A surface crowded with charged side chains poses a chemical problem for a binder. Charges are comfortable in water, and covering them has a cost unless new partners make up for the water they lose. This site on a DUF982 domain-containing protein from the Rhizobium/Agrobacterium group mixes arginines, a lysine and several acids with hydrophobic residues, spread over helices and an N-terminal strand.

The target's sequence: MADIIEVDFKLVWRYPVFIRTAESDEQCIGGPDAALDALNHGWSTVRGGGYFEAKRRCVDALRRRGSAELARQRFIQAAMAAGVLA

The starting binder, a nanobody (VHH): EVQLVESGGGVVQPGGSLRLSCAASGFTFEDFFMYWYRQAAGIERELIASIYDPDVIDYVDSVKGRFTISRDNSENTMYLQMNSLRAEDTGLYYCTADEILTFGGRIQIKEYWGQGTLVTVSS

Predicted structure:
């Protein structure tokens, strides 16, 4: 059985990112956990550039191996490439 | 159930090469974050390389230029090509995978570990 990793749920971006997907109205994405959820559910029919990088950096931040701000920047890039940045 | 099995460890002389394999089963390989860790005696495990499909690859500085991580999705296998081996590369090498789980909008990370394969670099 695999171990459950304790993720940092206190990790919140100083400035949120707003997205709008085909499945939802405008959403306020406040941190890497919400960003991962958005990337994994209803993101876009075409993933666009930076999708995997954004997911990686969000996971890194949640595991305290990377910068929360880097994760935010990569999430914005993925959202722009996928056409979901509000 | 996810299973990870490492192989390819052994004894080599300094400057030599080894290729480690991690055979994976029980998941869609391309959707998992995959890692190599190593552990020398008396030291905590060290993350040394990571790969996430298709092209997100990172290394720690001590192995850059010498080790290459790769994966073959058709064989469900990840590899670590280790060149220019040094005595300080000696240790137990583990293959790991992170599964991202969503439960009602919450994120959990489930970490899977193999049993390890021993690499010994000695003259």
């Amino acid at each position: 059985m695999a171990d459950i990793i304790e993720v940092d749920f206190k990790l919140v971006w100083r400035y949120p990112v707003f997205i709008r997907t085909a499945e939802s109205d405008e959403q306020c994405i406040g941190g890497p956990d919400a960003a991962l959820d958005a990337l994994n559910h209803g993101w876009s029919t075409v993933r666009g550039g930076g999708y995997f990088e954004a997911k990686r950096r969000c996971v890194d931040a949640l595991r305290r191996r990377g910068s929360a701000e880097l994760a935010r920047q990569r999430f914005i890039q993925a959202a722009m490439a996928a056409g979901v940045l509000a | 159930e996810v299973q990870l099995v490492e192989s390819g460890g052994g004894v080599v002389q300094p400057g030599g090469s080894l290729r480690l394999s991690c055979a994976a089963s029980g998941f869609t390989f391309e959707d998992f974050f995959m890692y190599w860790y190593r552990q020398a005696a008396g030291i905590e495990r060290e993350l040394i390389a990571s790969i996430y499909d298709p092209d997100v690859i990172d290394y720690v500085d001590s192995v850059k230029g010498r080790f290459t991580i790769s994966r073959d999705n058709s064989e469900n296998t990840m590899y670590l090509q280790m060149n220019s081996l040094r005595a300080e590369d000696t240790g137990l090498y583990y293959c790991t995978a992170d599964e991202i789980l969503t439960f009602g909008g919450r994120i959990q990370i489930k970490e899977y570990w193999g049993q390890g394969t021993l690499v010994t670099v000695s003259s």

Every structure here, and every gain, loss or lack of change, is a computed estimate rather than a measurement. Residues are numbered sequentially along each chain, not by an antibody scheme. Each trial makes one swap in the incumbent, the best design so far.

At the outset, the binder's CDR1 and CDR2 loops face the target helix carrying F52, R56 and V59, while CDR3 runs alongside the N-terminal strand.

What happens with K110I, which trades a CDR3 lysine for a branched hydrocarbon?

Result: The swap is predicted to be neutral, and the incumbent stays. K110 rests against the target's A2 and I4. The variant cannot be placed reliably, so there is no telling what isoleucine touches.

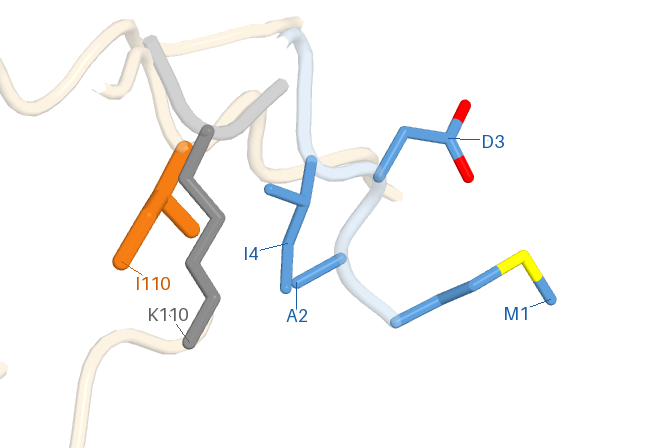
K110I beside target residues A2, D3 and I4, with the old side chain in gray, the new one in orange and the target's residues in blue. Each close-up shows one of several predicted models, with close polar atoms joined by dashes; the discussion ignores those that don't recur across predictions.

How does Y112R fare at the end of CDR3?

Result: Predicted affinity is about the same, so tyrosine remains. Both side chains lie against the target's A2, which suggests that this contact has no special need for an aromatic ring.

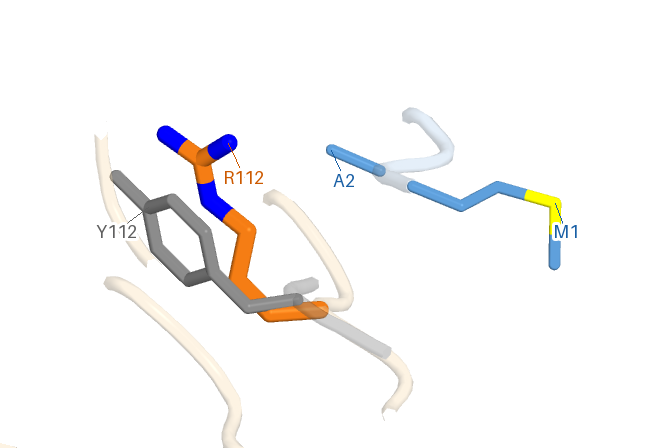
Y112R next to the target's M1 and A2.

What does D98S, removing a negative charge from CDR3, do?

Result: Its predicted effect is neutral, and it is not kept. D98 forms a salt bridge with the target's R63, which serine only grazes. Meanwhile, the binder's I107 gains packing and a backbone hydrogen bond with target V7, and Q108 meets target E6. These gains may offset the lost bridge.

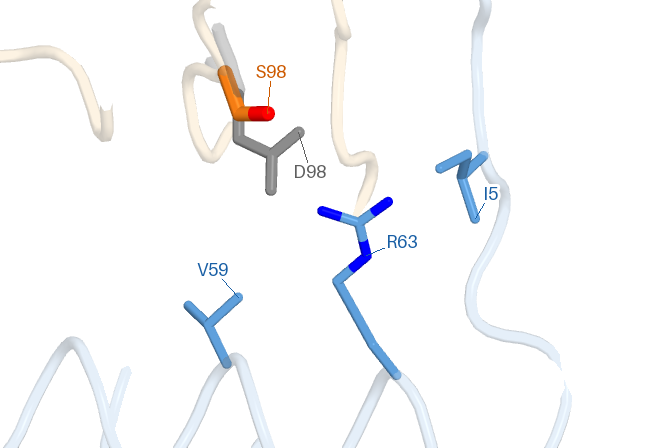
D98S with target residues I5, V59 and R63.

What comes of F33E, an acid in place of a CDR1 ring?

Result: Predicted affinity is lower, and phenylalanine stays. F33 lies across the target's K55, R56 and V59. The variant's pose is uncertain, but a plausible reading is that glutamate is a poor cover for valine and the hydrocarbon stems of lysine and arginine, despite their positive tips.

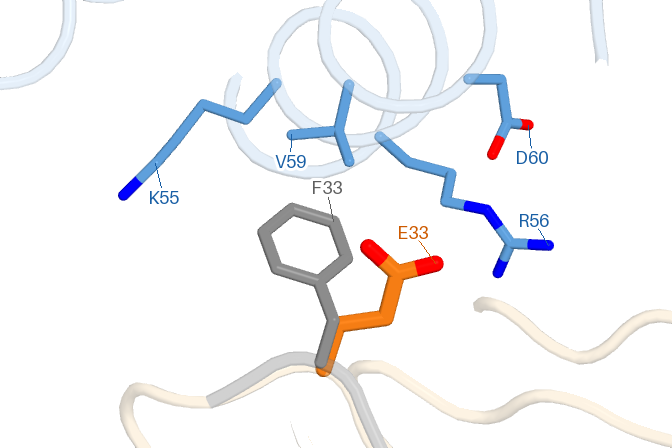
F33E, laid onto the earlier design's pose, with the target's K55, R56 and V59.

How does trimming one carbon from CDR3 with I107V turn out?

Result: The swap is predicted to be beneficial and joins the incumbent. I107 sits against two target acids, D33 and D37. Valine keeps D33, trades D37 for the hydrophobic V7 and L36, and makes a backbone hydrogen bond with V7. The binder's Y35 also meets target R56. Better-matched nonpolar neighbors may explain the gain, since the same hydrogen bond appears with D98S to no net benefit.

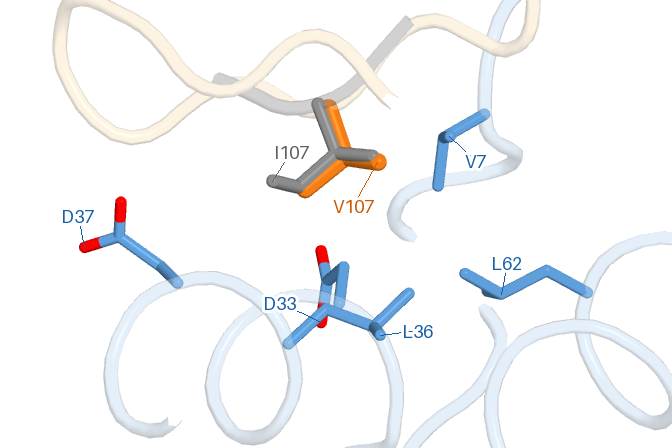
I107V among target residues V7, D33, L36 and D37.

What is the effect of P54V in CDR2?

Result: Predicted affinity holds level, so proline is retained. P54 touches the target's F52, whereas valine finds no lasting partner. The binder's G105 gains a hydrogen bond from its backbone to target D37, while Y35 leaves target R56 and Q108 loses a hydrogen bond to target E6. The changes appear to balance.

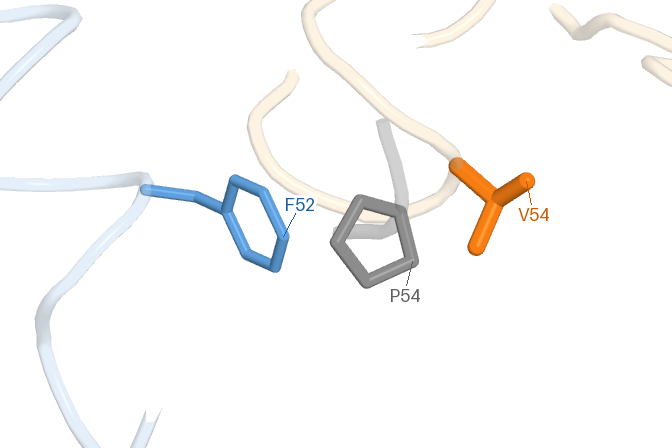
P54V near the target's F52.

What about F33I, which makes the CDR1 side chain aliphatic?

Result: Predicted affinity is much higher, and this becomes the incumbent. Isoleucine keeps the ring's contacts with target R56 and V59 but gives up K55. The binder's Y52 now reaches target R56 and I100 reaches target L36, while Y35 parts from R56 and V107 stops packing against V7. A more compact hydrophobe may let its neighbors settle against the helices.

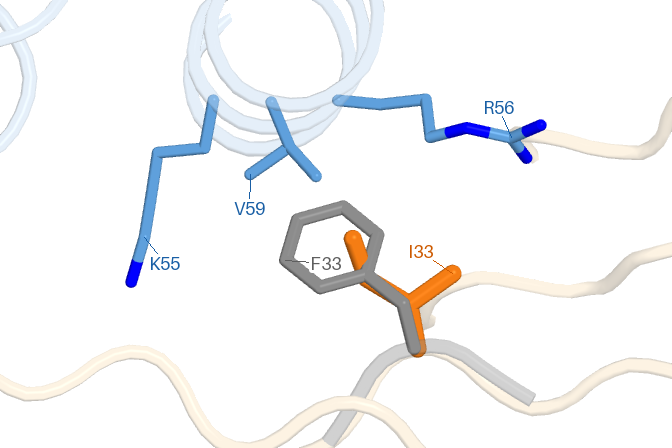
F33I facing target residues K55, R56 and V59.

How does K110I behave with I33 and V107 in place?

Result: It is again predicted to be neutral and is left out. Lysine's packing against target A2 and I4 gives way to glancing contact with A2 and D3. The binder's V107 picks up target V7 and L62, perhaps in compensation.

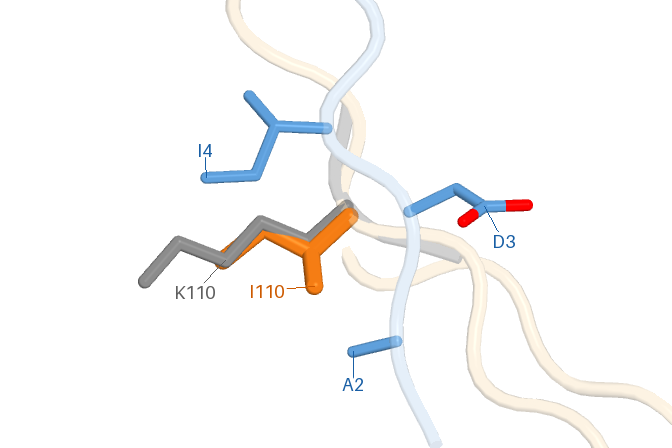
K110I alongside the target's A2, D3 and I4.

What follows from I33E, which puts a charge at this CDR1 position?

Result: The swap is predicted to be strongly deleterious, so isoleucine stays. I33 covers the target's R56 and V59, and no dependable pose emerges for its replacement. Glutamate now trails both phenylalanine and isoleucine, suggesting that nonpolar packing matters more here than an opposite charge.

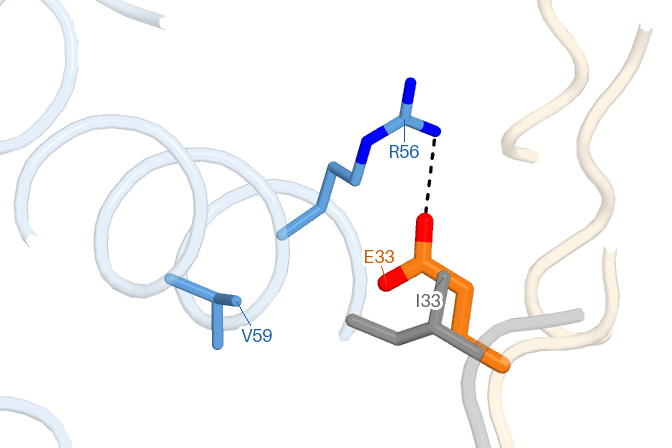
I33E with the target's R56 and V59.

How does E111L, from acid to hydrophobe in CDR3, play out?

Result: Predicted affinity is lower, and the swap is dropped. Both residues make a backbone hydrogen bond with target D3 and lean on I5. Leucine removes a like-charge encounter with D3, but also the salt bridge to target R63. That loss probably outweighs the relief, even though target R65 gains packing from the binder's Y35 and a salt bridge from D98.

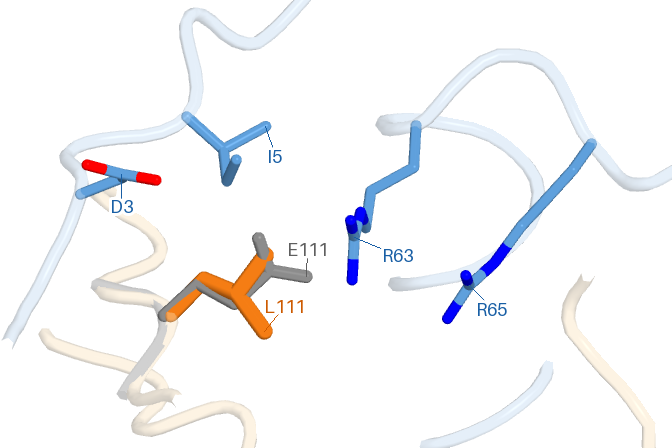
E111L amid target residues D3, I5, R63 and R65.

What does adding a long, positive side chain to CDR3 with G104R do?

Result: The prediction is neutral, and glycine remains. Either residue only brushes the target's D37. Arginine could in principle pair with that acid, but no salt bridge appears.

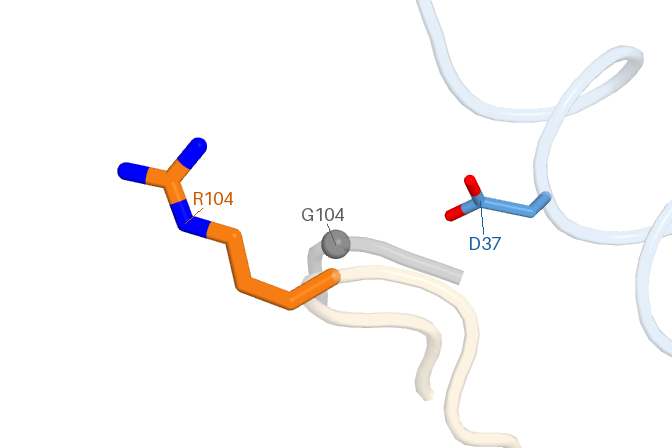
G104R near the target's D37.

What happens when D53G strips a side chain from CDR2?

Result: Predicted affinity is higher, and G53 is carried forward. Aspartate and glycine both make only faint contact with target F52, so the contacts do not explain the gain. Glycine might ease the loop's turn, or spare an acid the cost of partial burial.

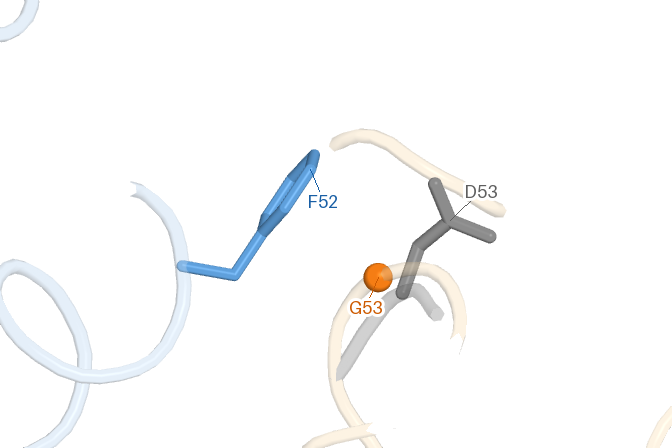
D53G beside the target's F52.

Where does K110I land now that the incumbent includes G53?

Result: Once more, predicted affinity is essentially unchanged, and lysine stays. Isoleucine skims target A2 and D3 instead of resting on A2 and I4. The binder's V107 gains a backbone hydrogen bond with target V7 and contact with L62, while I109 loses its packing against target V7 and E111 against target I5.

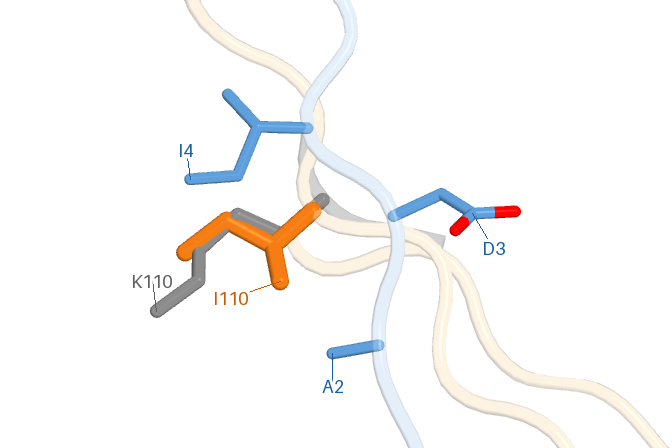
K110I with target residues A2, D3 and I4.

How does a polar residue in CDR2, through P54Q, compare?

Result: This swap is predicted to be neutral and is not adopted. Like valine before it, glutamine gives up proline's contact with target F52 without a stable replacement. That contact seems to contribute little.

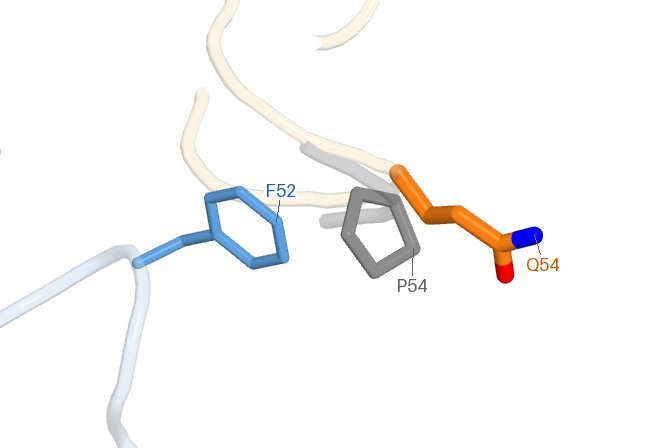
P54Q next to the target's F52.

What is the outcome of I33A, which leaves a methyl group at this CDR1 position?

Result: Predicted affinity is far lower, and the incumbent stands. Isoleucine's packing against target R56 and V59 disappears, and alanine makes no consistent contact. The binder's I100 also loses its packing against target L36, as does T102 against N40. Position 33 appears to need enough nonpolar bulk to reach the helix and support nearby CDR3 contacts.

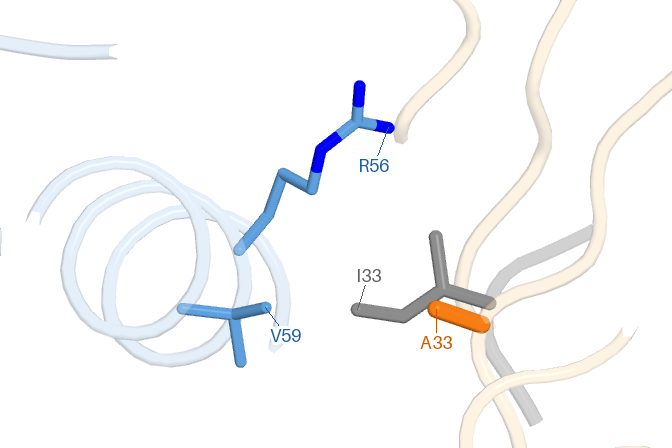
I33A opposite target residues R56 and V59.

What does G53P do in CDR2?

Result: It is predicted to be strongly deleterious, so glycine is kept. Both residues scarcely reach target F52, leaving the contacts uninformative. Proline restricts the backbone while glycine frees it, so a need for a particular loop shape would fit the order of glycine, then aspartate, then proline.

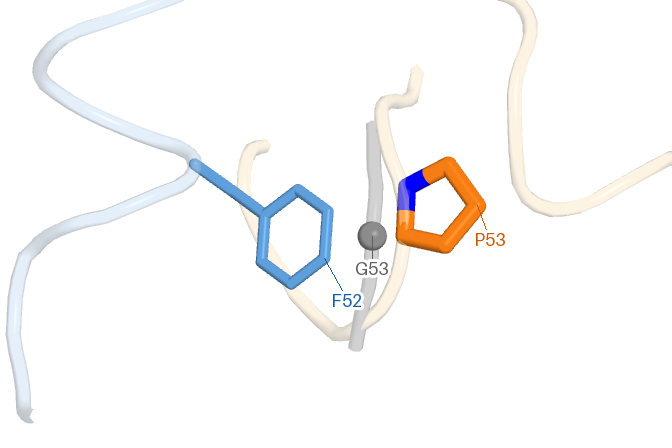
G53P near the target's F52.

How does moving a side-chain branch with I109L affect CDR3?

Result: Predicted affinity stays about where it is, and isoleucine remains. Leucine preserves the backbone hydrogen bond with target I5 and the packing against I5, V7, V59 and R63. This spot between strand and helix seems to accept either shape.

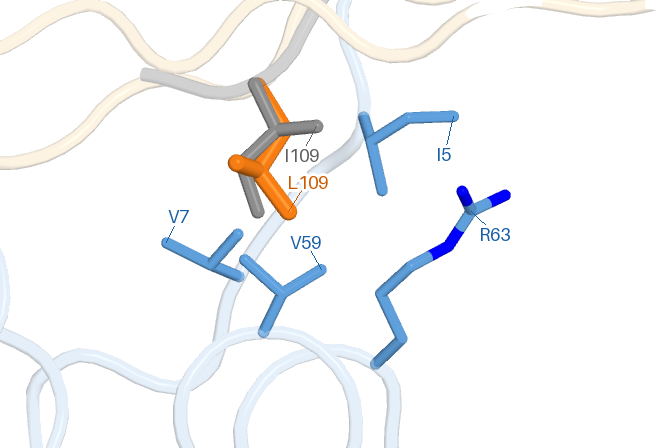
I109L among the target's I5, V7, V59 and R63.

What about V107R, which places a positive CDR3 residue near the target's acids?

Result: The swap is predicted to be deleterious, and valine stays. V107 nestles against target D33 and L36. Arginine forms salt bridges with D33 and D37 but loses L36, and the binder's T102 loses its packing against target D37 and N40 and its hydrogen bond to N40. The new charge pairs, which must compete with water, apparently fail to repay those losses.

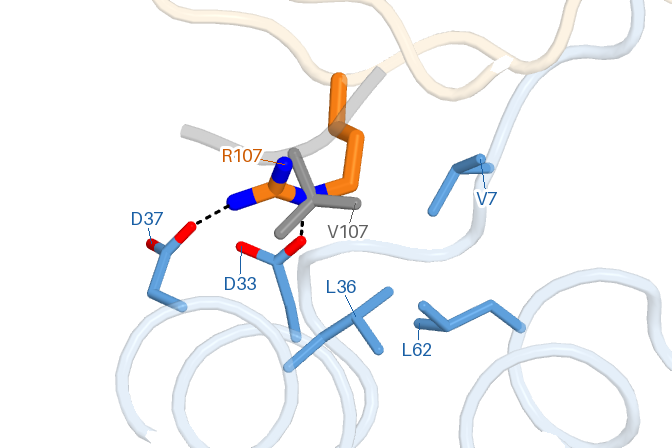
V107R with target residues D33, L36 and D37.

The best design overall carries F33I, D53G and I107V. Its predicted affinity is much higher than that of the starting nanobody, and its interface is modelled with confidence.

Its sequence: EVQLVESGGGVVQPGGSLRLSCAASGFTFEDFIMYWYRQAAGIERELIASIYGPDVIDYVDSVKGRFTISRDNSENTMYLQMNSLRAEDTGLYYCTADEILTFGGRVQIKEYWGQGTLVTVSS

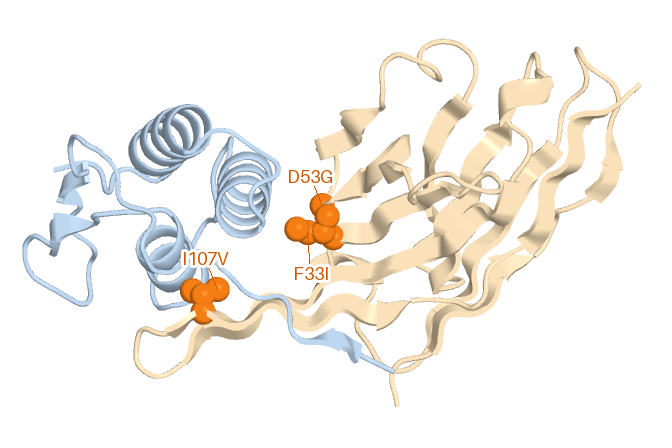
The whole final complex, with the target in pale blue, the binder in pale orange and the side chains that differ from the start as orange spheres.

What does this target want from a binder? The predictions favor compact hydrophobic side chains against its helices, even where charges are close by. At binder position 33, isoleucine on target R56 and V59 does best, with phenylalanine well behind. At 107, valine against target D33 and L36 beats both isoleucine and arginine. Glycine is preferred at 53, possibly for the sake of loop shape.

Along the target's N-terminal segment, the modelled interface relies on backbone pairing from binder positions 109 and 111. Position 109 takes isoleucine or leucine, while 111 favors glutamate, which reaches target R63, over leucine. The binder's Y52, V56 and D58 also engage the helix around target R56, and I100 and T102 cover L36, though no trial tests these positions. The swaps tried at 54, 98, 104, 110 and 112 make little predicted difference.

The predictions argue against glutamate or alanine at 33, proline at 53, arginine at 107 and leucine at 111. On this charged surface, they favor keeping the salt bridge from E111 and fitting the nonpolar contacts closely over trading those contacts for new charges.